# Designing an antibody Fv against a Bacteroidales STAS domain-containing protein

The site on this STAS domain-containing protein from Bacteroidales mixes several kinds of chemistry. Arginines and glutamates share the surface with histidines, prolines, isoleucines and exposed backbone. A binder has to cover the nonpolar parts while finding partners for the polar groups it takes out of water.

Target sequence: MRIIRMRRVPFIDSTGIHNLTNLCRRSQKEKITVILSGVNPKVHATLVQADFYTLLGEENICPHINVALERAKEILEKKKVRKSSAKH

Starting Fv: VH: QVQLVQSGAEVKKPGASVKLSCKASGYNSLRYYIHWVRQAPGQSLEWLGWIKFSSGVTQYSQKFQDRVTITRDTSARTSYMELSSLRSGDTAVYFCAREDLLVDTRALDYWGKGTLVTVSS VL: DIQMTQSPDSLAVSLGERATINCKSSQSLLDKNEEDSVLAWYQQKPGQPPKVLIYWASTRMSGVPDRFSASGSGTDFTLTISSLQAADVAVYYCHQSLSSPTTFGQGTKVEIK

Backbone model:
């Protein structure tokens, strides 16, 4: 589980998008869920243009940290249910 | 371009209900709230509630929770607000407004033009 | 409920002069987890819906001219128009989104004198 807080990121360029994309892909291979929190409108527009949200899924884009923490809790609860079911 | 198109003006008698619509266009995500906010003549803005468009989950102002129902139709990209048991104090312009859930503004970034509801004998 | 009180109720300012609007909340608007205040400013011109100018107390929305600035934290907030233009004649509202119900100030009418 990885929450990336973007609140203090005023802009993102093509290098930043490339690095963020690589981080997310590595995390997915390791089965680590990545959640973005606090994306401002300018960064959001750039991420949309780069088609970034198809990589991460919109449900893992949260407006602020409180929502991101609730999303993380939902993910952990789903892992508990799957693990319990798999024992049977 | 993001646009919220609201239904036309309504004139109602006390005790009636009104159902207003708000159609969203110009963006591909369902990740937003639609807020309903009213403004009585010469007065400030008053929040009625919101609906999370993707799930249909609602939150209502405690003042209005017994009389307001907010719904949505995902395929039509339209939110509806129904206010029952109307009284003269409900005369106002009723706005819908968007709060985007993909960005961190906690603000209402697009507003409809508003629908005037007049409640008179 | 968090009450929002603006001052003054009405303000007349000459073209090119500074306009200052104050907003006070009955409770702190600080979100401790984000370490910032959940306050927005809106402009409403006659016959139009409100338009957001400022979010997070001090951040301008994209497309808002830099003559608009805002400051404050906790319970006391200020919107400033550094050089008033004719297009700025409107009613201005502060708005809190920290707690339900979200609430607005009573508005400040800005006019040219």
């Amino acid at each position: 589980m990885r929450i990336i807080r973007m609140r203090r990121v005023p802009f993102i360029d093509s290098t930043g998008i490339h690095n963020l994309t690589n981080l997310c892909r590595r995390s997915q291979k390791e089965k680590i869920t990545v959640i973005l929190s606090g994306v401002n409108p300018k960064v959001h527009a750039t991420l949309v243009q780069a088609d970034f949200y198809t990589l991460l899924g919109e449900e893992n884009i949260c407006p602020h940290i409180n929502v991101a923490l609730e999303r993380a809790k939902e993910i952990l609860e789903k892992k508990k249910v799957r693990k319990s079911s798999a024992k049977h | 371009q993001v646009q919220l198109v609201q239904s036309g003006a309504e004139v109602k008698k006390p005790g009636a209900s009104v159902k207003l619509s708000c159609k969203a266009s110009g963006y591909n995500s369902l990740r937003y709230y639609i807020h309903w906010v009213r403004q009585a003549p010469g007065q400030s803005l008053e929040w009625l509630g919101w609906i999370k468009f993707s799930s249909g989950v609602t939150q209502y102002s405690q003042k209005f929770q017994d009389r307001v129902t907010i719904t949505r139709d995902t395929s039509a990209r339209t939110s509806y607000m129904e206010l029952s048991s109307l009284r003269s104090g409900d005369t106002a312009v009723y706005f819908c407004a968007r709060e985007d859930l993909l960005v961190d503004t906690r603000a209402l970034d697009y507003w409809g033009k508003g629908t005037l509801v007049t409640v008179s004998s | 409920d968090i009450q929002m009180t603006q001052s003054p109720d009405s303000l007349a300012v000459s073209l090119g002069e500074r306009a200052t609007i104050n907003c006070k909340s009955s409770q702190s608007l600080l979100d401790k987890n984000e370490e910032d205040s959940v306050l927005a400013w809106y402009q409403q011109k006659p016959g139009q819906p409100p338009k957001v100018l400022i979010y997070w107390a001090s951040t301008r929305m994209s497309g808002v001219p830099d003559r608009f600035s805002a400051s404050g934290s906790g319970t006391d907030f200020t919107l400033t128009i550094s050089s008033l233009q004719a297009a700025d004649v409107a009613v201005y509202y502060c708005h809190q989104s920290l707690s339900s119900p979200t609430t607005f100030g009573q508005g400040t009418k800005v006019e040219i004198k």

None of these binders has been made or assayed, so every structure and binding effect is a prediction. Numbering runs sequentially along each chain and follows no antibody scheme. Binder residues are marked VH or VL, and unmarked residues belong to the target. Each candidate is built on, and compared with, the best design so far, called the parent.

## Candidate 1

Leucine goes in place of VH Asp104 and glycine in place of VL Glu34. Both acids form salt bridges with Arg7, and the glutamate also pairs with Arg5. The result is a large predicted loss. No reliable complex emerges, plausibly because the arginines lose two partners at once.

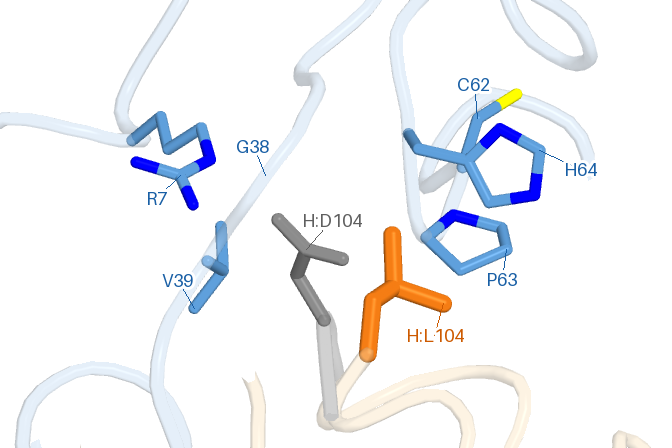
Leucine (orange) in place of VH Asp104 (gray) is overlaid on the parent's pose, with target Arg7, Gly38, Val39 and Pro63 in blue. In every panel, a dashed line is a polar contact in that particular model; the text goes by what most predictions agree on, which may be fewer bonds.

## Candidate 2

This candidate has histidine in place of VH Leu102, which lies against His44, Glu58 and Ile61, and tyrosine in place of VL Asn33, which contacts Arg5, Ile65 and Asn66. By the model, it is less likely to bind. Histidine reaches Tyr53 and hydrogen-bonds to Glu58 but leaves Ile61, while tyrosine keeps only the backbone bond to Arg5. Uncovering both isoleucines may outweigh the new contacts.

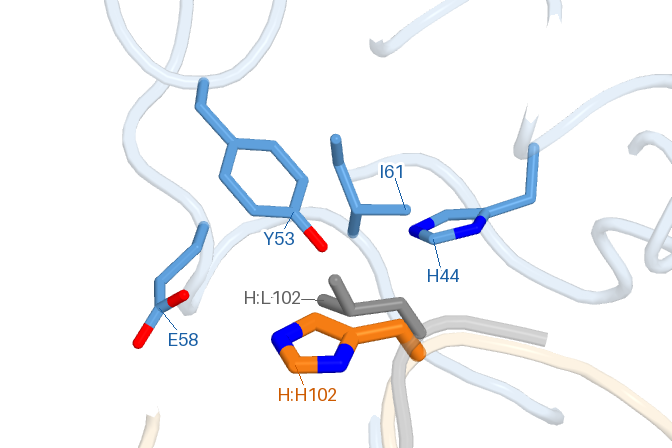
Histidine in place of VH Leu102 appears with target His44, Tyr53, Glu58 and Ile61.

## Candidate 3

Serine stands in place of VH Arg106, a hydrogen-bond partner of His64, and threonine in place of VL Asp36, which pairs with Arg7. Predicted binding falls steeply. The Fv finds no dependable placement, and either missing interaction could be responsible.

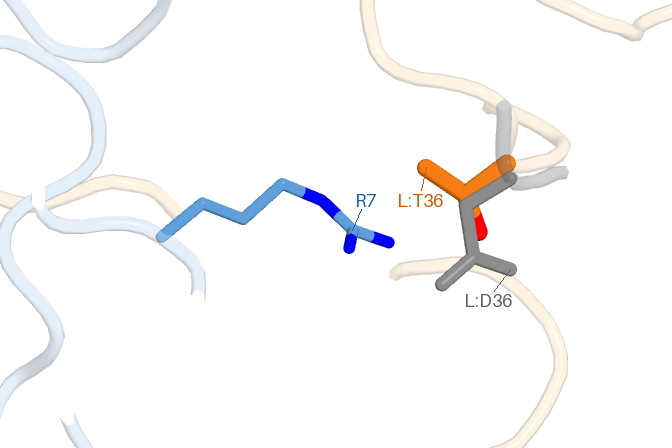
Threonine in place of VL Asp36 is drawn with target Arg7.

## Candidate 4

Asparagine goes in place of both VH Arg31 and VH Asp100. The arginine bonds to the backbone of Glu58 and Ile61, while the aspartate only grazes His44. The pair is predicted to boost binding, and this becomes the parent. VH Asn31 hydrogen-bonds to Glu58, VH Asn100 stays peripheral, and VH Val103 gains contact with Asn40. A short amide may cost less to immobilize than arginine, though either replacement could supply the gain.

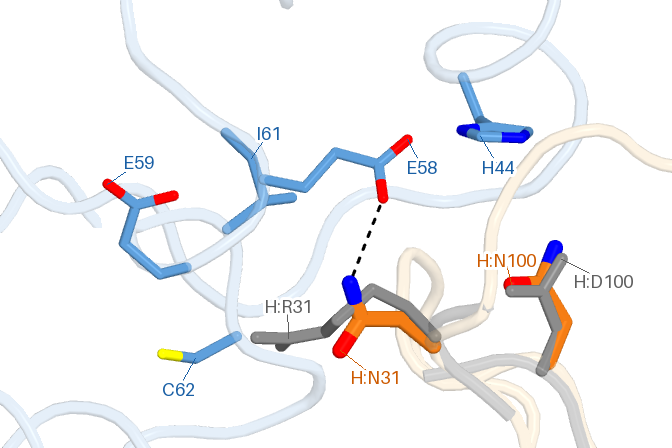
Asparagines in place of VH Arg31 and VH Asp100 appear with target His44, Glu58 and Ile61.

## Candidate 5

Here asparagine is in place of both VH Leu102 and VH Asp104. The leucine covers His44, Glu58 and Ile61, and the aspartate touches Gly38, Pro63 and His64 while pairing backbones with Val39. A predicted loss follows. VH Asn104 keeps most of its predecessor's contacts, but VH Asn102 trades packing for hydrogen bonds to Tyr53 and the backbone of Glu58 and Ile61. These may not repay the cost of dehydrating an amide.

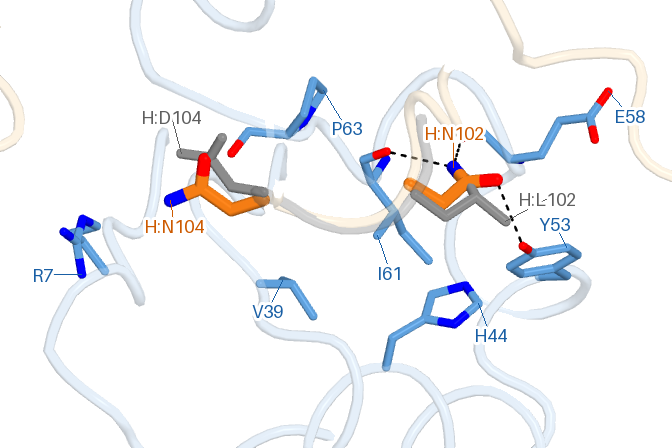
Asparagines in place of VH Leu102 and VH Asp104 appear with target Val39, Tyr53, Glu58 and Ile61.

## Candidate 6

Tryptophan goes in place of VH Asp104, beside Gly38 and Pro63, and tyrosine in place of VL Asp36, a partner of Arg7. The model makes this candidate much less likely to bind. It yields no trustworthy pose, perhaps because an indole cannot fit so close to the target's backbone.

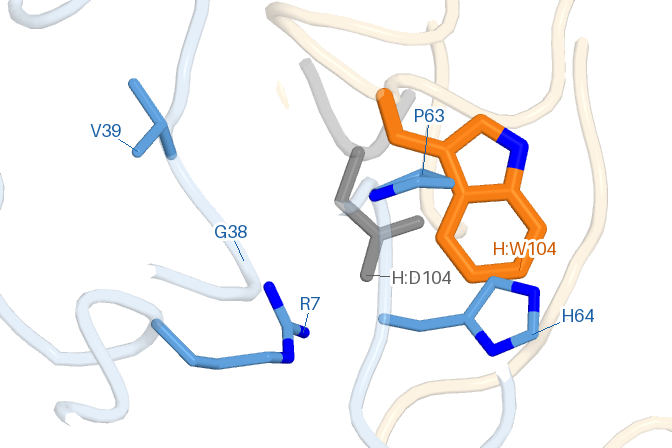
Tryptophan in place of VH Asp104 is overlaid on the parent's pose, with target Gly38, Val39 and Pro63.

## Candidate 7

The replacements are asparagine in place of VH Asp104, which rests on Gly38, Pro63 and His64, and leucine in place of VL Asn33, which touches Ile65 and bonds to Asn66. They give a predicted gain, and both are carried forward. The backbone bonds to Val39 and Arg5 persist, VL Leu33 lies on Ile65, and VL Asp31 takes over the bond to Asn66. Leucine probably suits the nonpolar Ile65, although its effect is not isolated.

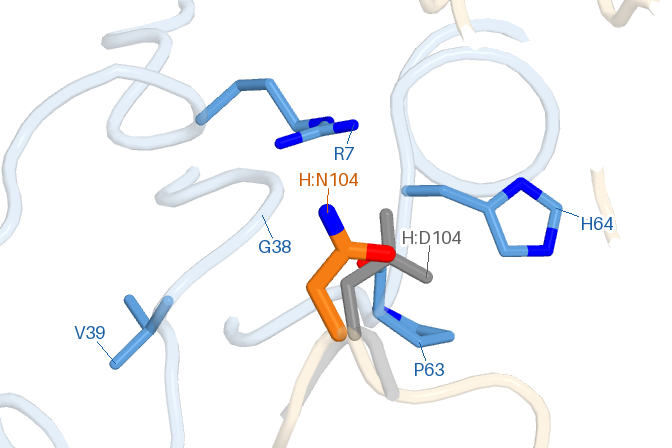
Asparagine in place of VH Asp104 is drawn with target Gly38, Val39, Pro63 and His64.

## Candidate 8

Phenylalanine goes in place of both VL Leu33, on Ile65, and VL Asp36, salt-bridged to Arg7. The predicted loss is large. No convincing complex forms, and crowding by the rings or the missing charge could explain it.

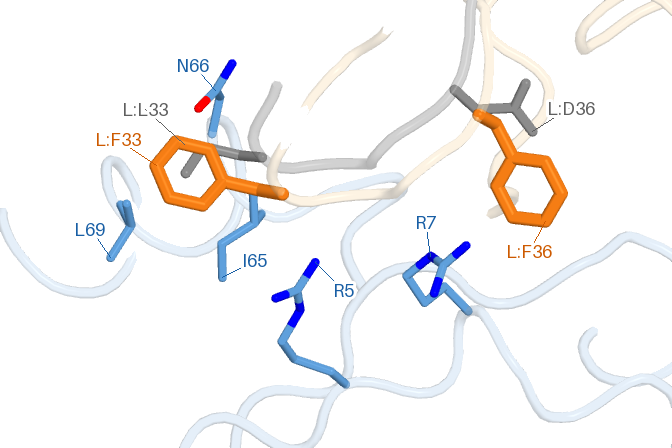
Phenylalanines in place of VL Leu33 and VL Asp36 appear with target Arg5, Arg7 and Ile65.

## Candidate 9

Aspartate returns in place of VH Asn104, next to Gly38, Val39 and Pro63, with tyrosine in place of VL Asp36, which pairs with Arg7. This is predicted to diminish binding. VH Asp104 keeps the asparagine's contacts, and the tyrosine leans on Arg7 without offering a countercharge. The lost salt bridge is a likely cause.

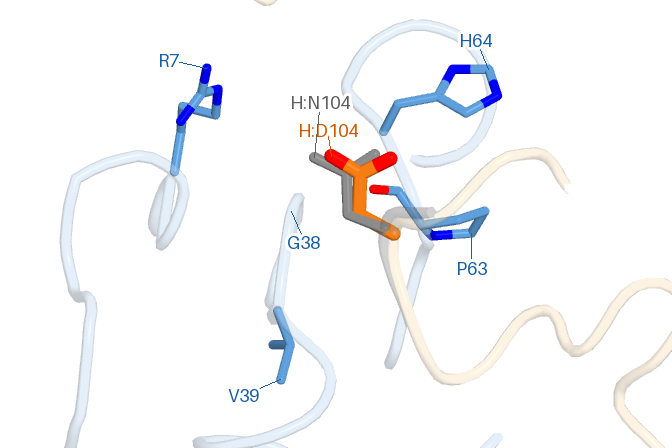
Aspartate in place of VH Asn104 is drawn with target Arg7, Gly38, Val39 and Pro63.

## Candidate 10

Arginine sits in place of VH Leu102, which covers His44, Glu58 and Ile61, and glutamate in place of VL Asp36, opposite Arg7. Binding is far less likely, by the model. There is no reliable pose to inspect, but both new side chains are longer and may fit poorly.

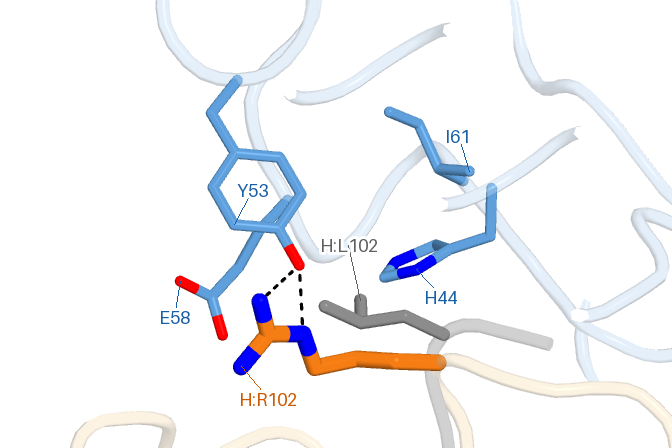
Arginine in place of VH Leu102 appears with target His44, Tyr53, Glu58 and Ile61.

## Candidate 11

Alanine goes in place of VH Ser29, which hydrogen-bonds to Glu58, and glutamine in place of VL Glu35, which forms a salt bridge with Arg8. The outcome is a predicted loss. Each new residue merely brushes the old partner, suggesting that at least one of these polar links matters.

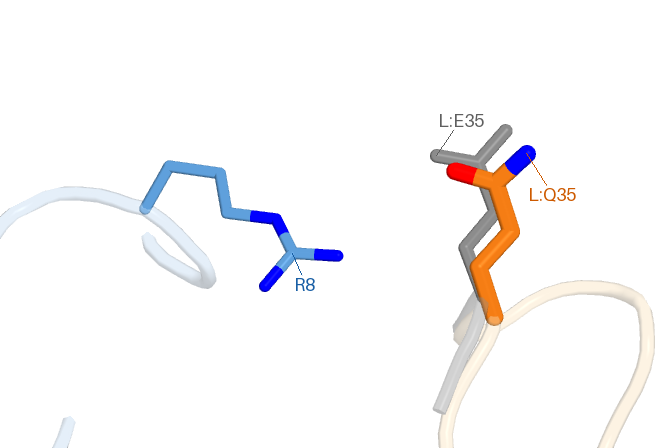
Glutamine in place of VL Glu35 is drawn with target Arg8.

## Candidate 12

Histidine in place of VH Leu102 joins aspartate in place of VH Asn104. The old residues cover the Ile61 patch and Gly38, respectively. Predicted binding diminishes. Histidine keeps the leucine's contacts and bonds to the Glu58 backbone, and aspartate pairs with Arg7, but VL Glu35 loses Arg8 and VL Glu34 leaves His64. Those losses, or the burial of more polar groups, may offset the additions.

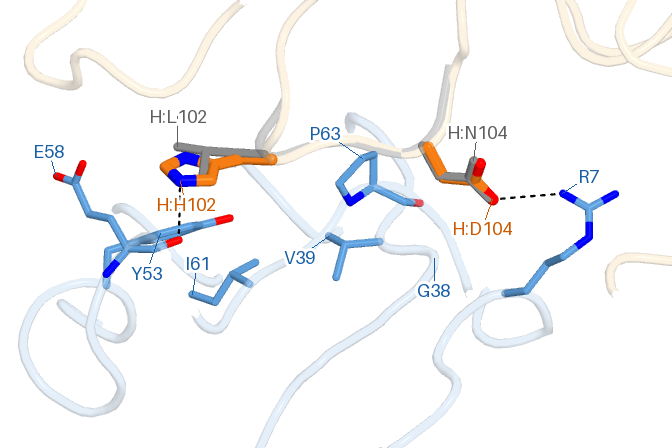
Histidine in place of VH Leu102 and aspartate in place of VH Asn104 appear with target Arg7, Glu58 and Ile61.

## Candidate 13

Isoleucine goes in place of VH Ser29, bonded to Glu58, and asparagine in place of VH Leu102, against His44, Glu58 and Ile61. A large predicted loss results. Isoleucine makes no lasting contact, and asparagine gives up the leucine's packing while bonding to Tyr53 and the target's backbone. Disturbing two contacts around Glu58 may compound the cost.

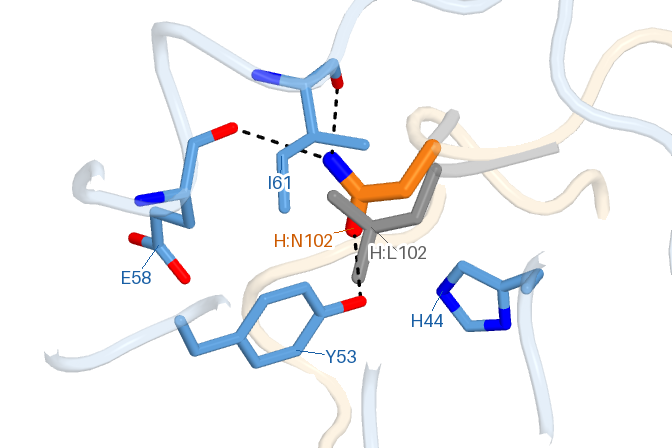
Asparagine in place of VH Leu102 appears with target His44, Tyr53, Glu58 and Ile61.

## Candidate 14

This candidate carries valine in place of VH Thr105, on Pro41, and glutamine in place of VL Glu34, which pairs with Arg7 and bonds to the Ile65 backbone. It is less likely to bind, by the model. Valine still touches Pro41, though VL Tyr55 no longer does. Glutamine exchanges both polar links for a backbone hydrogen bond with Arg7, probably a poor substitute.

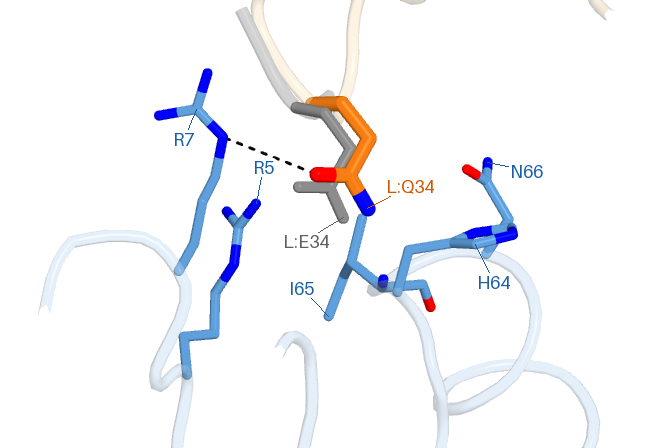
Glutamine in place of VL Glu34 is drawn with target Arg5, Arg7, His64 and Ile65.

## Candidate 15

Aspartate stands in place of VH Ser29, a partner of Glu58, and glycine in place of VH Leu102, which spans His44, Glu58 and Ile61. Together they bring a predicted loss. Aspartate finds no stable contact, possibly repelled by Glu58. Glycine makes a backbone bond to His44 but has no side chain to cover the patch.

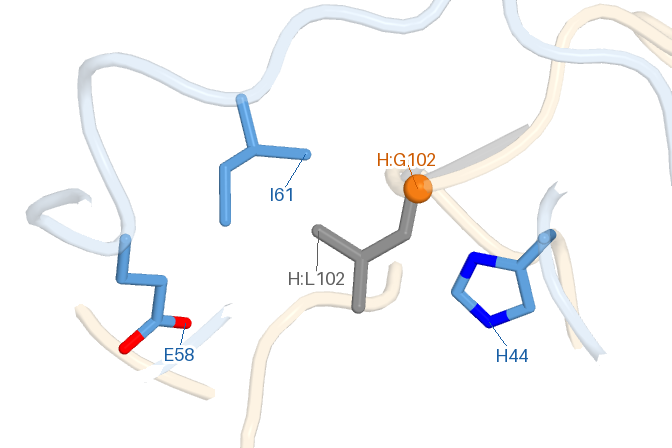
Glycine in place of VH Leu102 appears with target His44, Glu58 and Ile61.

## Candidate 16

Threonine goes in place of VH Arg106, which rests on His64, and valine in place of VL Asp31, which bonds to Asn66. By the model, this candidate is more likely to bind, and it becomes the parent. Both new residues only skim the target, but VH Asn104 gains a hydrogen bond to the Gly38 backbone and packs against Val39 and Asn40. The benefit may therefore be indirect, through a closer fit of CDR-H3.

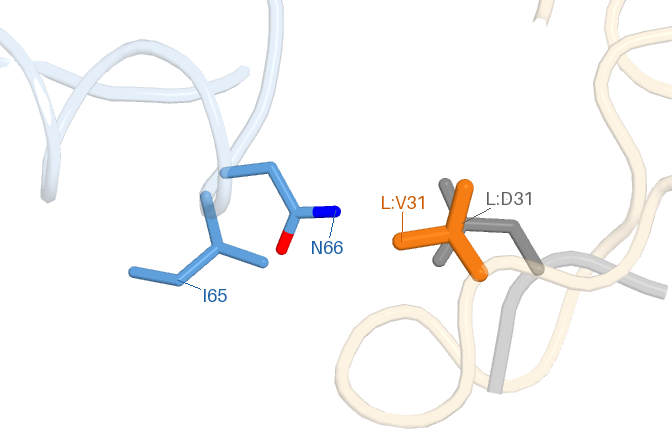
Valine in place of VL Asp31 is drawn with target Ile65 and Asn66.

## Candidate 17

Aspartate goes in place of both VH Leu102, beside Glu58 and Ile61, and VH Asn104, bonded to Gly38. This is predicted to diminish binding sharply. No credible pose remains, perhaps because one carboxylate would face Glu58 and the other cannot donate a hydrogen bond.

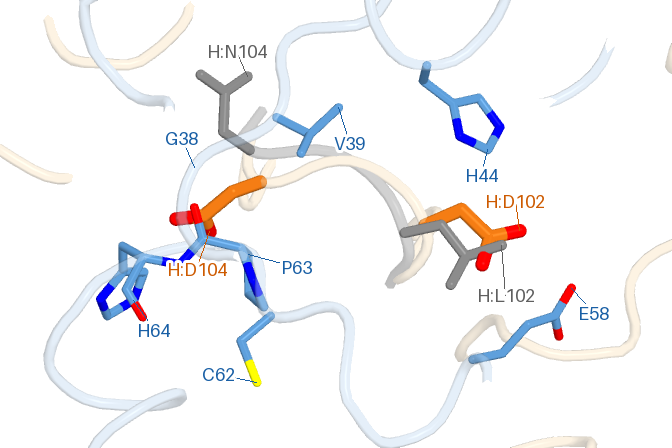
Aspartates in place of VH Leu102 and VH Asn104 are overlaid on the parent's pose, with target Gly38, Val39, His44 and Glu58.

## Candidate 18

Asparagine is in place of VH Leu102, on the Ile61 patch, and aspartate in place of VH Asn104, which lies along Gly38, Val39 and Asn40. The predicted loss is large. VH Asn102 bonds to Tyr53 and the target's backbone, while VH Asp104 pairs with Arg7 but lacks the bond to Gly38. The new polar links apparently cannot make up for that bond and the leucine's packing.

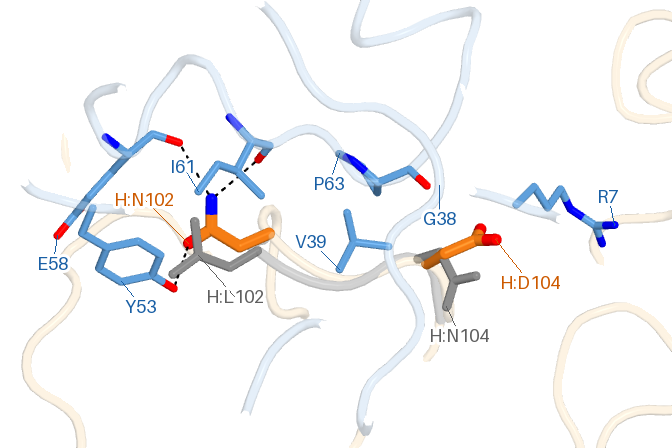
Asparagine in place of VH Leu102 and aspartate in place of VH Asn104 appear with target Arg7, Gly38, Tyr53 and Ile61.

## What the target wants

Candidate 16 is the best design overall, with a confidently modelled interface and a large predicted gain over the start. It carries the new residues VH Asn31, VH Asn100, VH Asn104, VH Thr106, VL Val31 and VL Leu33.

Final Fv: VH: QVQLVQSGAEVKKPGASVKLSCKASGYNSLNYYIHWVRQAPGQSLEWLGWIKFSSGVTQYSQKFQDRVTITRDTSARTSYMELSSLRSGDTAVYFCARENLLVNTTALDYWGKGTLVTVSS VL: DIQMTQSPDSLAVSLGERATINCKSSQSLLVKLEEDSVLAWYQQKPGQPPKVLIYWASTRMSGVPDRFSASGSGTDFTLTISSLQAADVAVYYCHQSLSSPTTFGQGTKVEIK

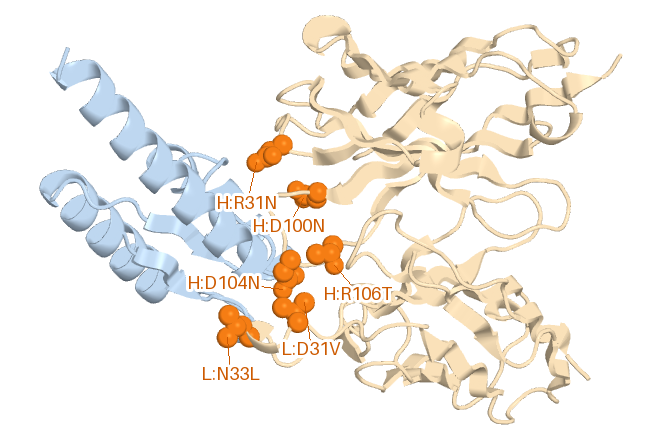
The final complex has the target in pale blue, the binder in pale orange and the side chains that differ from the start as orange spheres.

Because the replacements come in pairs, preferences at single positions are inferences. In CDR-H3, the predictions favor leucine at VH 102 against His44, Glu58 and Ile61, and a compact neutral amide at VH 104 along Gly38 and Val39. VH Val103 and VH Thr105 add packing against His44 and Pro41, while the small polar VH Ser29 and VH Asn31 hydrogen-bond to Glu58.

On VL, the predictions favor acids facing the arginines: VL Glu34 for Arg5 and Arg7, VL Glu35 for Arg8, and VL Asp36 for Arg7. Around them, VL Leu33 covers Ile65 and VL Trp56 lies against Arg7 and His64.

The predictions argue against removing those acids or VH Ser29, against aromatic rings at VL 33 or VL 36, and against bulk at VH 104. They most often disfavor candidates with a polar residue, a charged residue or glycine at VH 102, even when it adds hydrogen bonds.